# Editing a helical minibinder against LptE

A leucine on a loop of the target marked one end of the binding site. Beside it ran a strand bearing tyrosines, an aspartate and an arginine, flanked by a helix with glutamines and a glutamate. The target was the LPS-assembly lipoprotein LptE from Opitutaceae, and the binder had 80 residues.

Target sequence: MPRYSFRVFSTLAIVSFFAGCSNYQLGTSSKLTITTLHVAPVKMVALVPQAEPIISTQLRTAFIQDGRLTLENYAAAADATLSVTIHDYYREVGTVRPGDTGLARKFIVTLTAEATLTDNRSGEDFFTARKMIVKRDVYTDSGQQQAEYQILPLLAEDLAAKASHAVLDTW

Starting binder: DFAKRVADQFSRQLDKAKDNEESMLSQVDYYTRALREFPREQIEEVLRELIRVYREDDSFTKKQREALLELIKRLERLLQ

Backbone model:
Amino acid sequence: MPRYSFRVFSTLAIVSFFAGCSNYQLGTSSKLTITTLHVAPVKMVALVPQAEPIISTQLRTAFIQDGRLTLENYAAAADATLSVTIHDYYREVGTVRPGDTGLARKFIVTLTAEATLTDNRSGEDFFTARKMIVKRDVYTDSGQQQAEYQILPLLAEDLAAKASHAVLDTW
Amino acid sequence: DFAKRVADQFSRQLDKAKDNEESMLSQVDYYTRALREFPREQIEEVLRELIRVYREDDSFTKKQREALLELIKRLERLLQ
Repeated sequence: MPRYSFRVFSTLAIVSFFAGCSNYQLGTSSKLTITTLHVAPVKMVALVPQAEPIISTQLRTAFIQDGRLTLENYAAAADATLSVTIHDYYREVGTVRPGDTGLARKFIVTLTAEATLTDNRSGEDFFTARKMIVKRDVYTDSGQQQAEYQILPLLAEDLAAKASHAVLDTW
Repeated sequence: DFAKRVADQFSRQLDKAKDNEESMLSQVDYYTRALREFPREQIEEVLRELIRVYREDDSFTKKQREALLELIKRLERLLQ
């Protein structure tokens, strides 16, 4: 009697279809369930004077301006902790102009960091040690130190944008 | 270790400067200014590590050794 096989097959297919759709739609639950964030003090591995307060400010500003997450002063009050570590800061000589002066140069400044987002509720990471690399050109017409000092806030802003995107990415 | 990290960072900066004297001198000037803002004890630790690297690491070019020596001299002056 094929009647039992047909009914069992139809019932199983319907259940599988709903389960598949539910899992697919629930897979889009990449919406973060967190509402509060603690931004841990930036860890400076590289020697970059004055960078820590500048980067910390830009990180917090990015989340405040976005407004989806409320910042908390300590991890115990927050659903998640963002930890940023600055690993390297270096500059490379760009194009050298021949012959006229050794002072007018282009440098490419690179800031290298990692971000970890920890779920404080479970102790597991949403992501771990995600690399962030930001670069800016520096033109040294009047003095390398002054030009480089002016670029650091821009690098910090670029880094904060990468970090905030990593946290707020909803797929 | 702070002193080892600073010495490694400076060494990488010398490599990125290639043989450009202006770039190497700018690195020396940058690290001198950056380290001046640190406690004396940390500057002394960096100085000792840089001297150790200068004496023990044979991988530097002649121009890089001159830049490393210049940083050592400037840090010694800071500590006078």

The binder's first two helices faced the site, with F2, V6, Y31, A34, L35 and F38 gathered around target L47. Every edit was made in the binder, on the best design so far, called the parent. All structures and binding effects came from computation rather than experiment.

## R to I at position 5, Y to F at position 30

Predicted binding was essentially unchanged, and the parent stayed. Binder R5 had hydrogen-bonded to the backbone of target V45, whereas I5 packed against that residue. F30 lay against target Y89 and R91 as Y30 had, suggesting that the ring mattered more than its hydroxyl here.

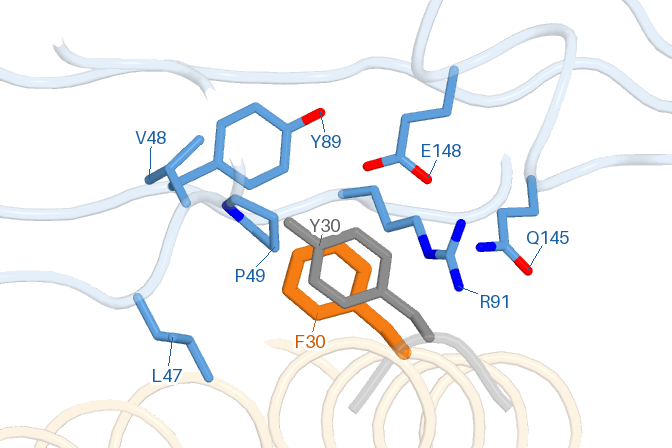
Y to F at position 30 near target Y89 and R91, with the old side chain gray, the new one orange and target residues blue. Each close-up shows one of several predicted models, with close polar atoms joined by dashes; the text counts only contacts that most of the models share.

## F to A at position 2, R to K at position 5

This pair was predicted to weaken binding sharply and was dropped. Binder F2 had covered target L47, and R5 had bonded to the V45 backbone. No reliable pose emerged, so neither edit could be singled out.

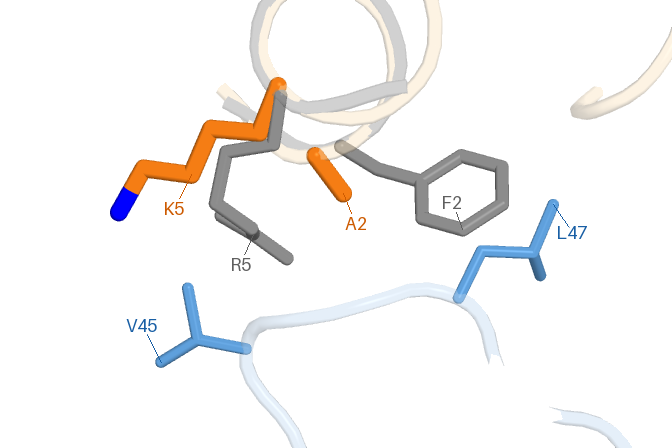
F to A at position 2 and R to K at position 5, laid onto the parent's pose near target V45 and L47.

## Q to T at position 9, S to T at position 26

Computed binding went far down, and the parent was retained. Binder Q9 had hydrogen-bonded to the backbone of target L47 and Y89, and S26 to target R91 and Q144. The binder could no longer be placed with confidence. Threonine may have been too short to replace Q9, though that edit was not isolated.

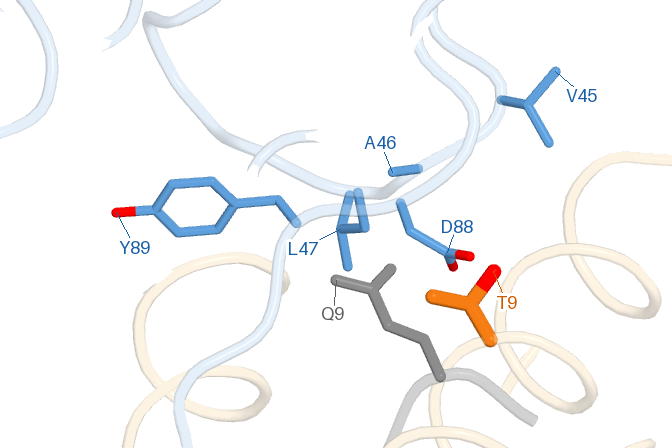
Q to T at position 9, with target V45, A46, L47, D88 and Y89.

## S to Q at position 26, L to A at position 35

These edits were computed to be strongly unfavorable and were discarded. They lengthened the side chain near target R91 and Q144 and trimmed a leucine that had touched target L47. With the pose uncertain, the cause remained open.

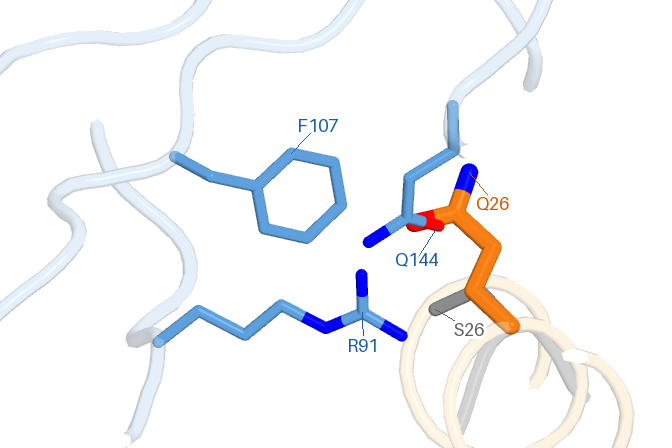
S to Q at position 26, overlaid on the parent's pose beside target R91, F107 and Q144.

## R to L at position 5, Q to H at position 13

Predicted binding was greatly improved, and this design became the parent. Binder L5 packed against target V45 and A46 in place of the arginine's hydrogen bond. H13 still rested on target Y90, but traded the glutamine's bonds to the Y89 and R91 backbone for one to D88.

Binder K16 also gained a salt bridge to target D88, while Q9 lost its bond to Y89. Tighter pairing around the aspartate may have helped, but the two edits shared the credit.

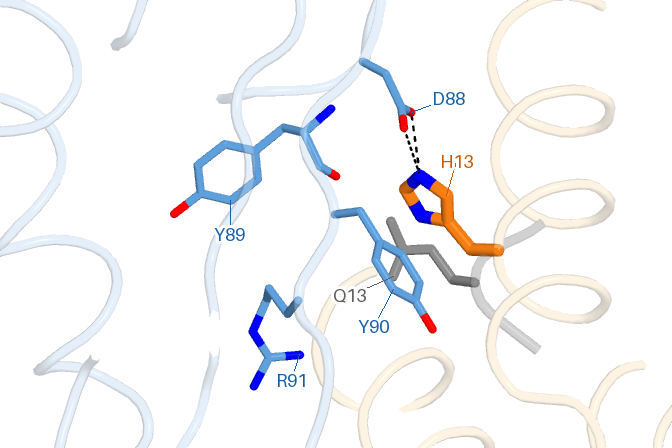
Q to H at position 13, beside target D88, Y89, Y90 and R91.

## L to D at position 5

This edit was predicted to strengthen binding and was carried forward. Binder D5 gave up the leucine's packing on target V45 and A46 and made no lasting contact itself. However, binder Q9 gained a bond to the V45 backbone while losing its packing on L47, and binder F38 reached target P49. The benefit therefore seemed indirect.

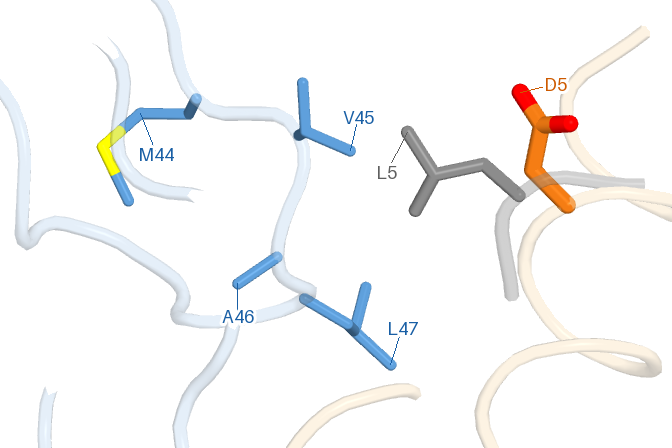
L to D at position 5, near target M44, V45, A46 and L47.

## S to F at position 23, S to Y at position 26

Computed binding went down, so the parent stayed. Binder S23 had only grazed target V93, whereas F23 spread over R91, E92, V93, L103 and F107. Y26 replaced the serine's bonds to target R91 with packing there and bonds to Q144 and E148.

The pose shifted, however: binder H13 and K16 lost target D88, and F2 left L47. The added contacts apparently did not repay those losses.

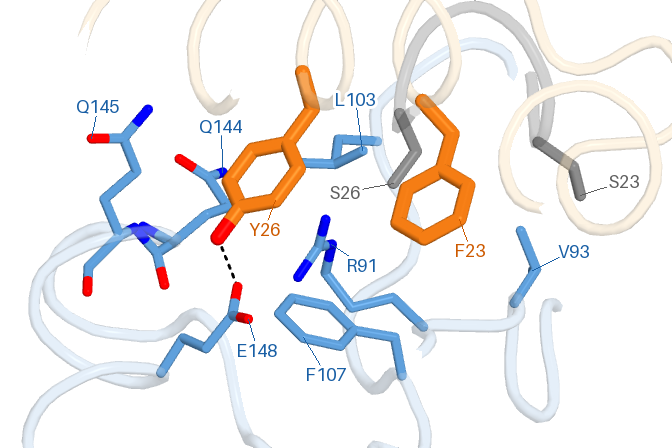
S to F at position 23 and S to Y at position 26, among target R91, V93, L103, F107, Q144 and E148.

## Q to D at position 9

This single edit was predicted to diminish binding severely and was rejected. Binder Q9 had packed on target A46 and hydrogen-bonded to the backbone of V45 and L47. Aspartate, shorter and lacking an amide donor, lost these contacts and put a negative charge near target D88. Both effects probably contributed.

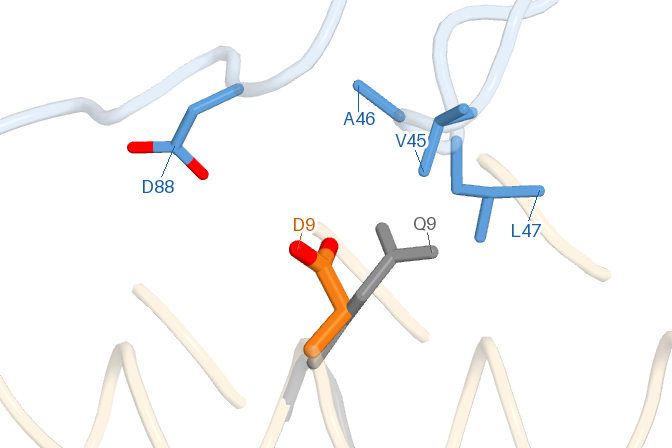
Q to D at position 9, with target V45, A46, L47 and D88.

## A to W at position 34

Predicted binding was greatly reduced, and alanine was kept. Binder W34 touched target L47 and P49 just as A34 had. But binder F2 lost L47, and Q9 lost V45 and A46, despite new contacts from Q9 to L47 and from S23 to target V93. The large ring probably disturbed the fit against the loop.

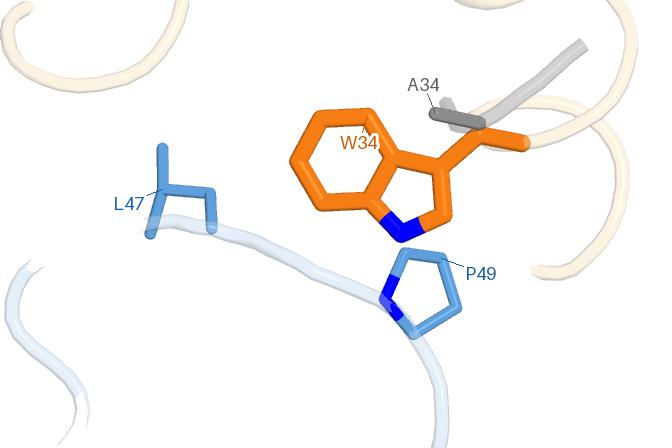
A to W at position 34, against target L47 and P49.

## E to A at position 22, R to T at position 33

The pair was computed to be unfavorable and was set aside. Binder E22 lost its salt bridge to target R105, and R33 its bridge to E148. A22 scarcely reached target V93, while T33 packed on Q145. A like-charge approach to target R91 disappeared and binder D29 paired with that arginine, apparently without making up the loss.

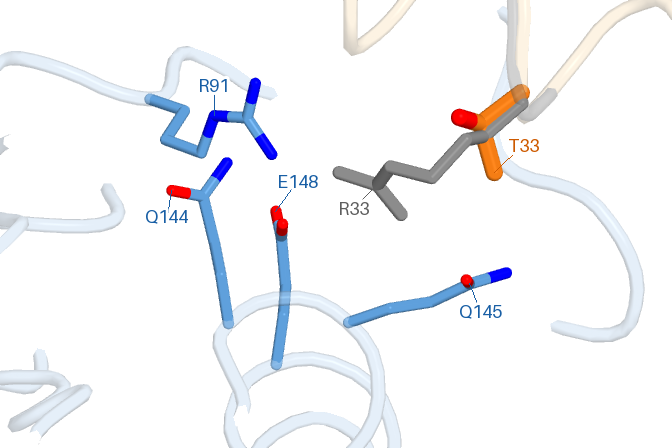
R to T at position 33, near target R91, Q144, Q145 and E148.

## H to F at position 13, S to F at position 26

These edits were predicted to weaken binding greatly, leaving the parent in place. No dependable pose was found. Phenylalanine could not supply binder H13's hydrogen bond to target D88, and it added bulk where S26 had met R91. Either change could have been responsible.

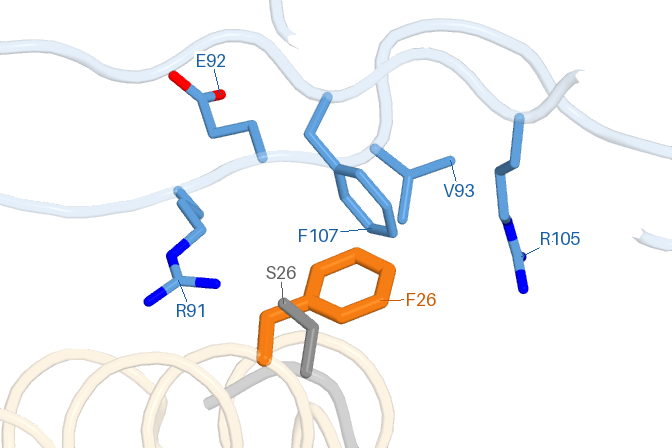
S to F at position 26, with target R91, E92, V93, R105 and F107.

## Y to W at position 30, E to R at position 37

Computed binding fell, and neither edit was kept. Binder W30 still packed on target Y89 and R91 and now also on L47 and P49, but lacked the tyrosine's bond to the L47 backbone and its contact with E148. R37 stayed on target P49 without the glutamate's bond to Q50. Binder Q9 lost target V45, and A17 and Q27 lost Y90, hinting at a wider disturbance.

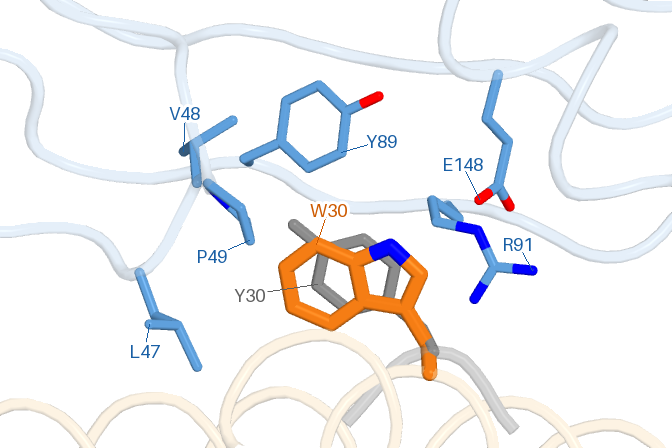
Y to W at position 30, among target L47, P49, Y89, R91 and E148.

## Y to E at position 30, E to K at position 37

Predicted binding was drastically reduced, and the parent stood. The pose became unreliable. Removing binder Y30's ring from target Y89 and R91, and bringing an acid near E148, was a plausible cause, but the charge reversal beside target P49 and Q50 could not be excluded.

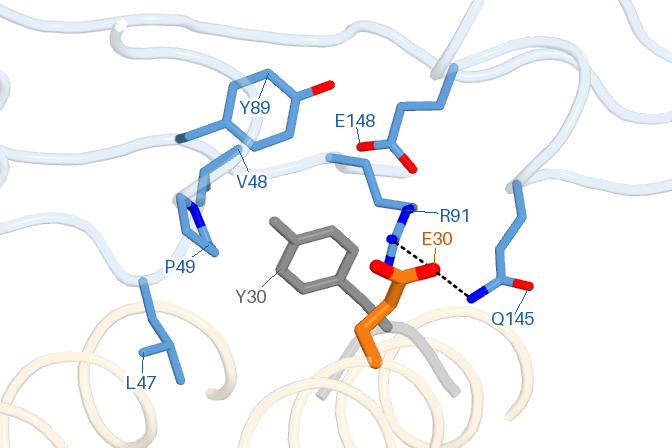
Y to E at position 30, near target L47, Y89, R91 and E148.

## S to R at position 23, E to F at position 37

Computed binding stayed about level, so the edits were not adopted. Binder R23 formed a salt bridge with target E92 that serine could not make. F37 exchanged the hydrogen bond to target Q50 for packing across P49, Q50 and Y149, while binder A17 lost its backbone bond to Y90. Gains and losses may have cancelled.

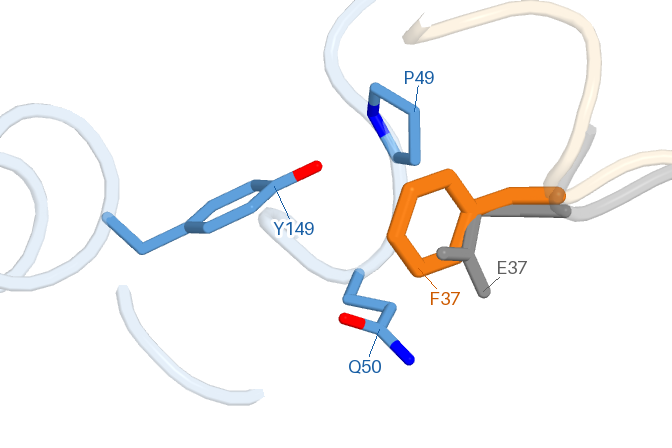
E to F at position 37, against target P49, Q50 and Y149.

## F to W at position 2, S to V at position 26

This pair was predicted to boost binding and became the new parent. Binder W2 only brushed target L47, where F2 had packed. V26 replaced the serine's bonds to target R91 with packing on R91 and Q144 and a backbone bond to Q144. Binder R33 also no longer sat close to the like charge of R91. Valine's compact nonpolar surface may have suited those long side chains, although it was not tested alone.

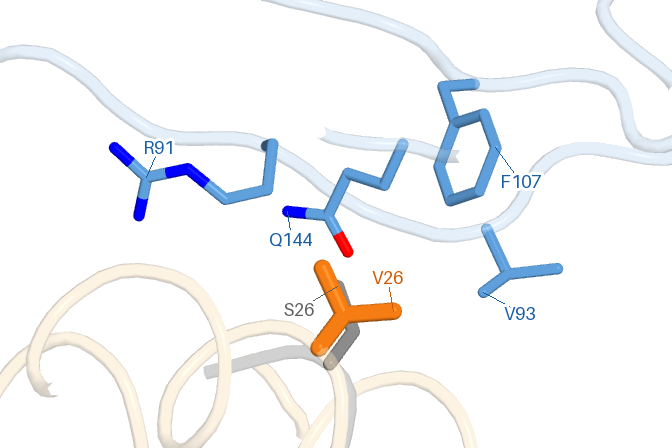
S to V at position 26, among target R91, V93, F107 and Q144.

## S to K at position 23, R to V at position 33

Computed binding dropped steeply, and the design was discarded. Binder S23 had bonded to the backbone of target V93, whereas K23 hardly reached E92. V33 kept the packing on target Q145 but lost the salt bridge to E148. Binder R12 also lost target D88, and V26 lost Q144, so the damage extended beyond the edited positions.

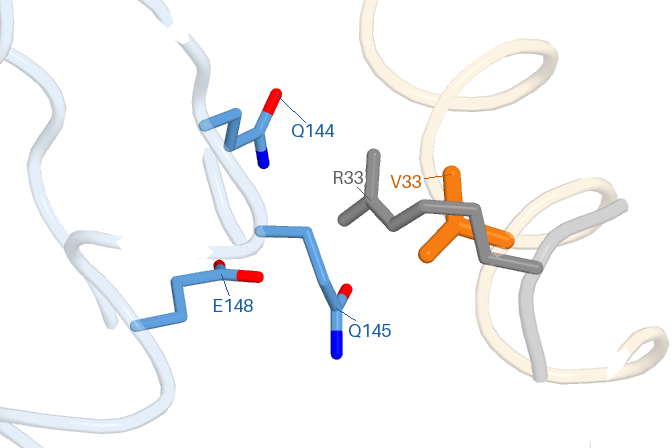
R to V at position 33, beside target Q144, Q145 and E148.

## What the target wants from a binder

The best design carried F to W at position 2, R to D at position 5 (by way of L), Q to H at position 13 and S to V at position 26. Its predicted binding was far stronger than the starting design's, and its modelled interface was confident.

Final binder: DWAKDVADQFSRHLDKAKDNEESMLVQVDYYTRALREFPREQIEEVLRELIRVYREDDSFTKKQREALLELIKRLERLLQ

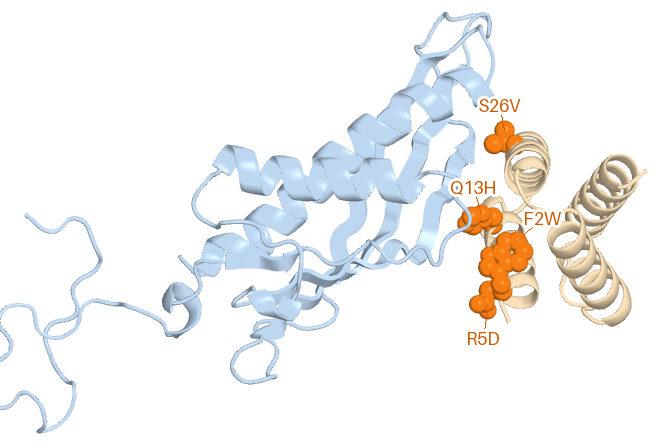
The final complex, with the target pale blue, the binder pale orange and side chains that differ from the start as orange spheres.

The predictions favored a nonpolar cradle for target L47 and P49, formed by binder V6, Y31, A34, L35 and F38, with a small residue at position 34. Binder Q9 supplied an amide for the loop's backbone, while position 5 needed no direct contact. Along the strand, the favored design met target D88 with binder R12, H13 and K16, and laid the aromatic Y30 on target Y89 and R91.

With less certainty, since these edits came in pairs, the predictions favored valine at position 26 and salt bridges from binder E22 to target R105 and from binder R33 to target E148. They argued against an acid at position 9 and great bulk at position 34 and, more tentatively, against an aromatic ring at position 26 or an acid at position 30. Extra contacts did not improve predicted binding when those around target L47 and D88 were disrupted.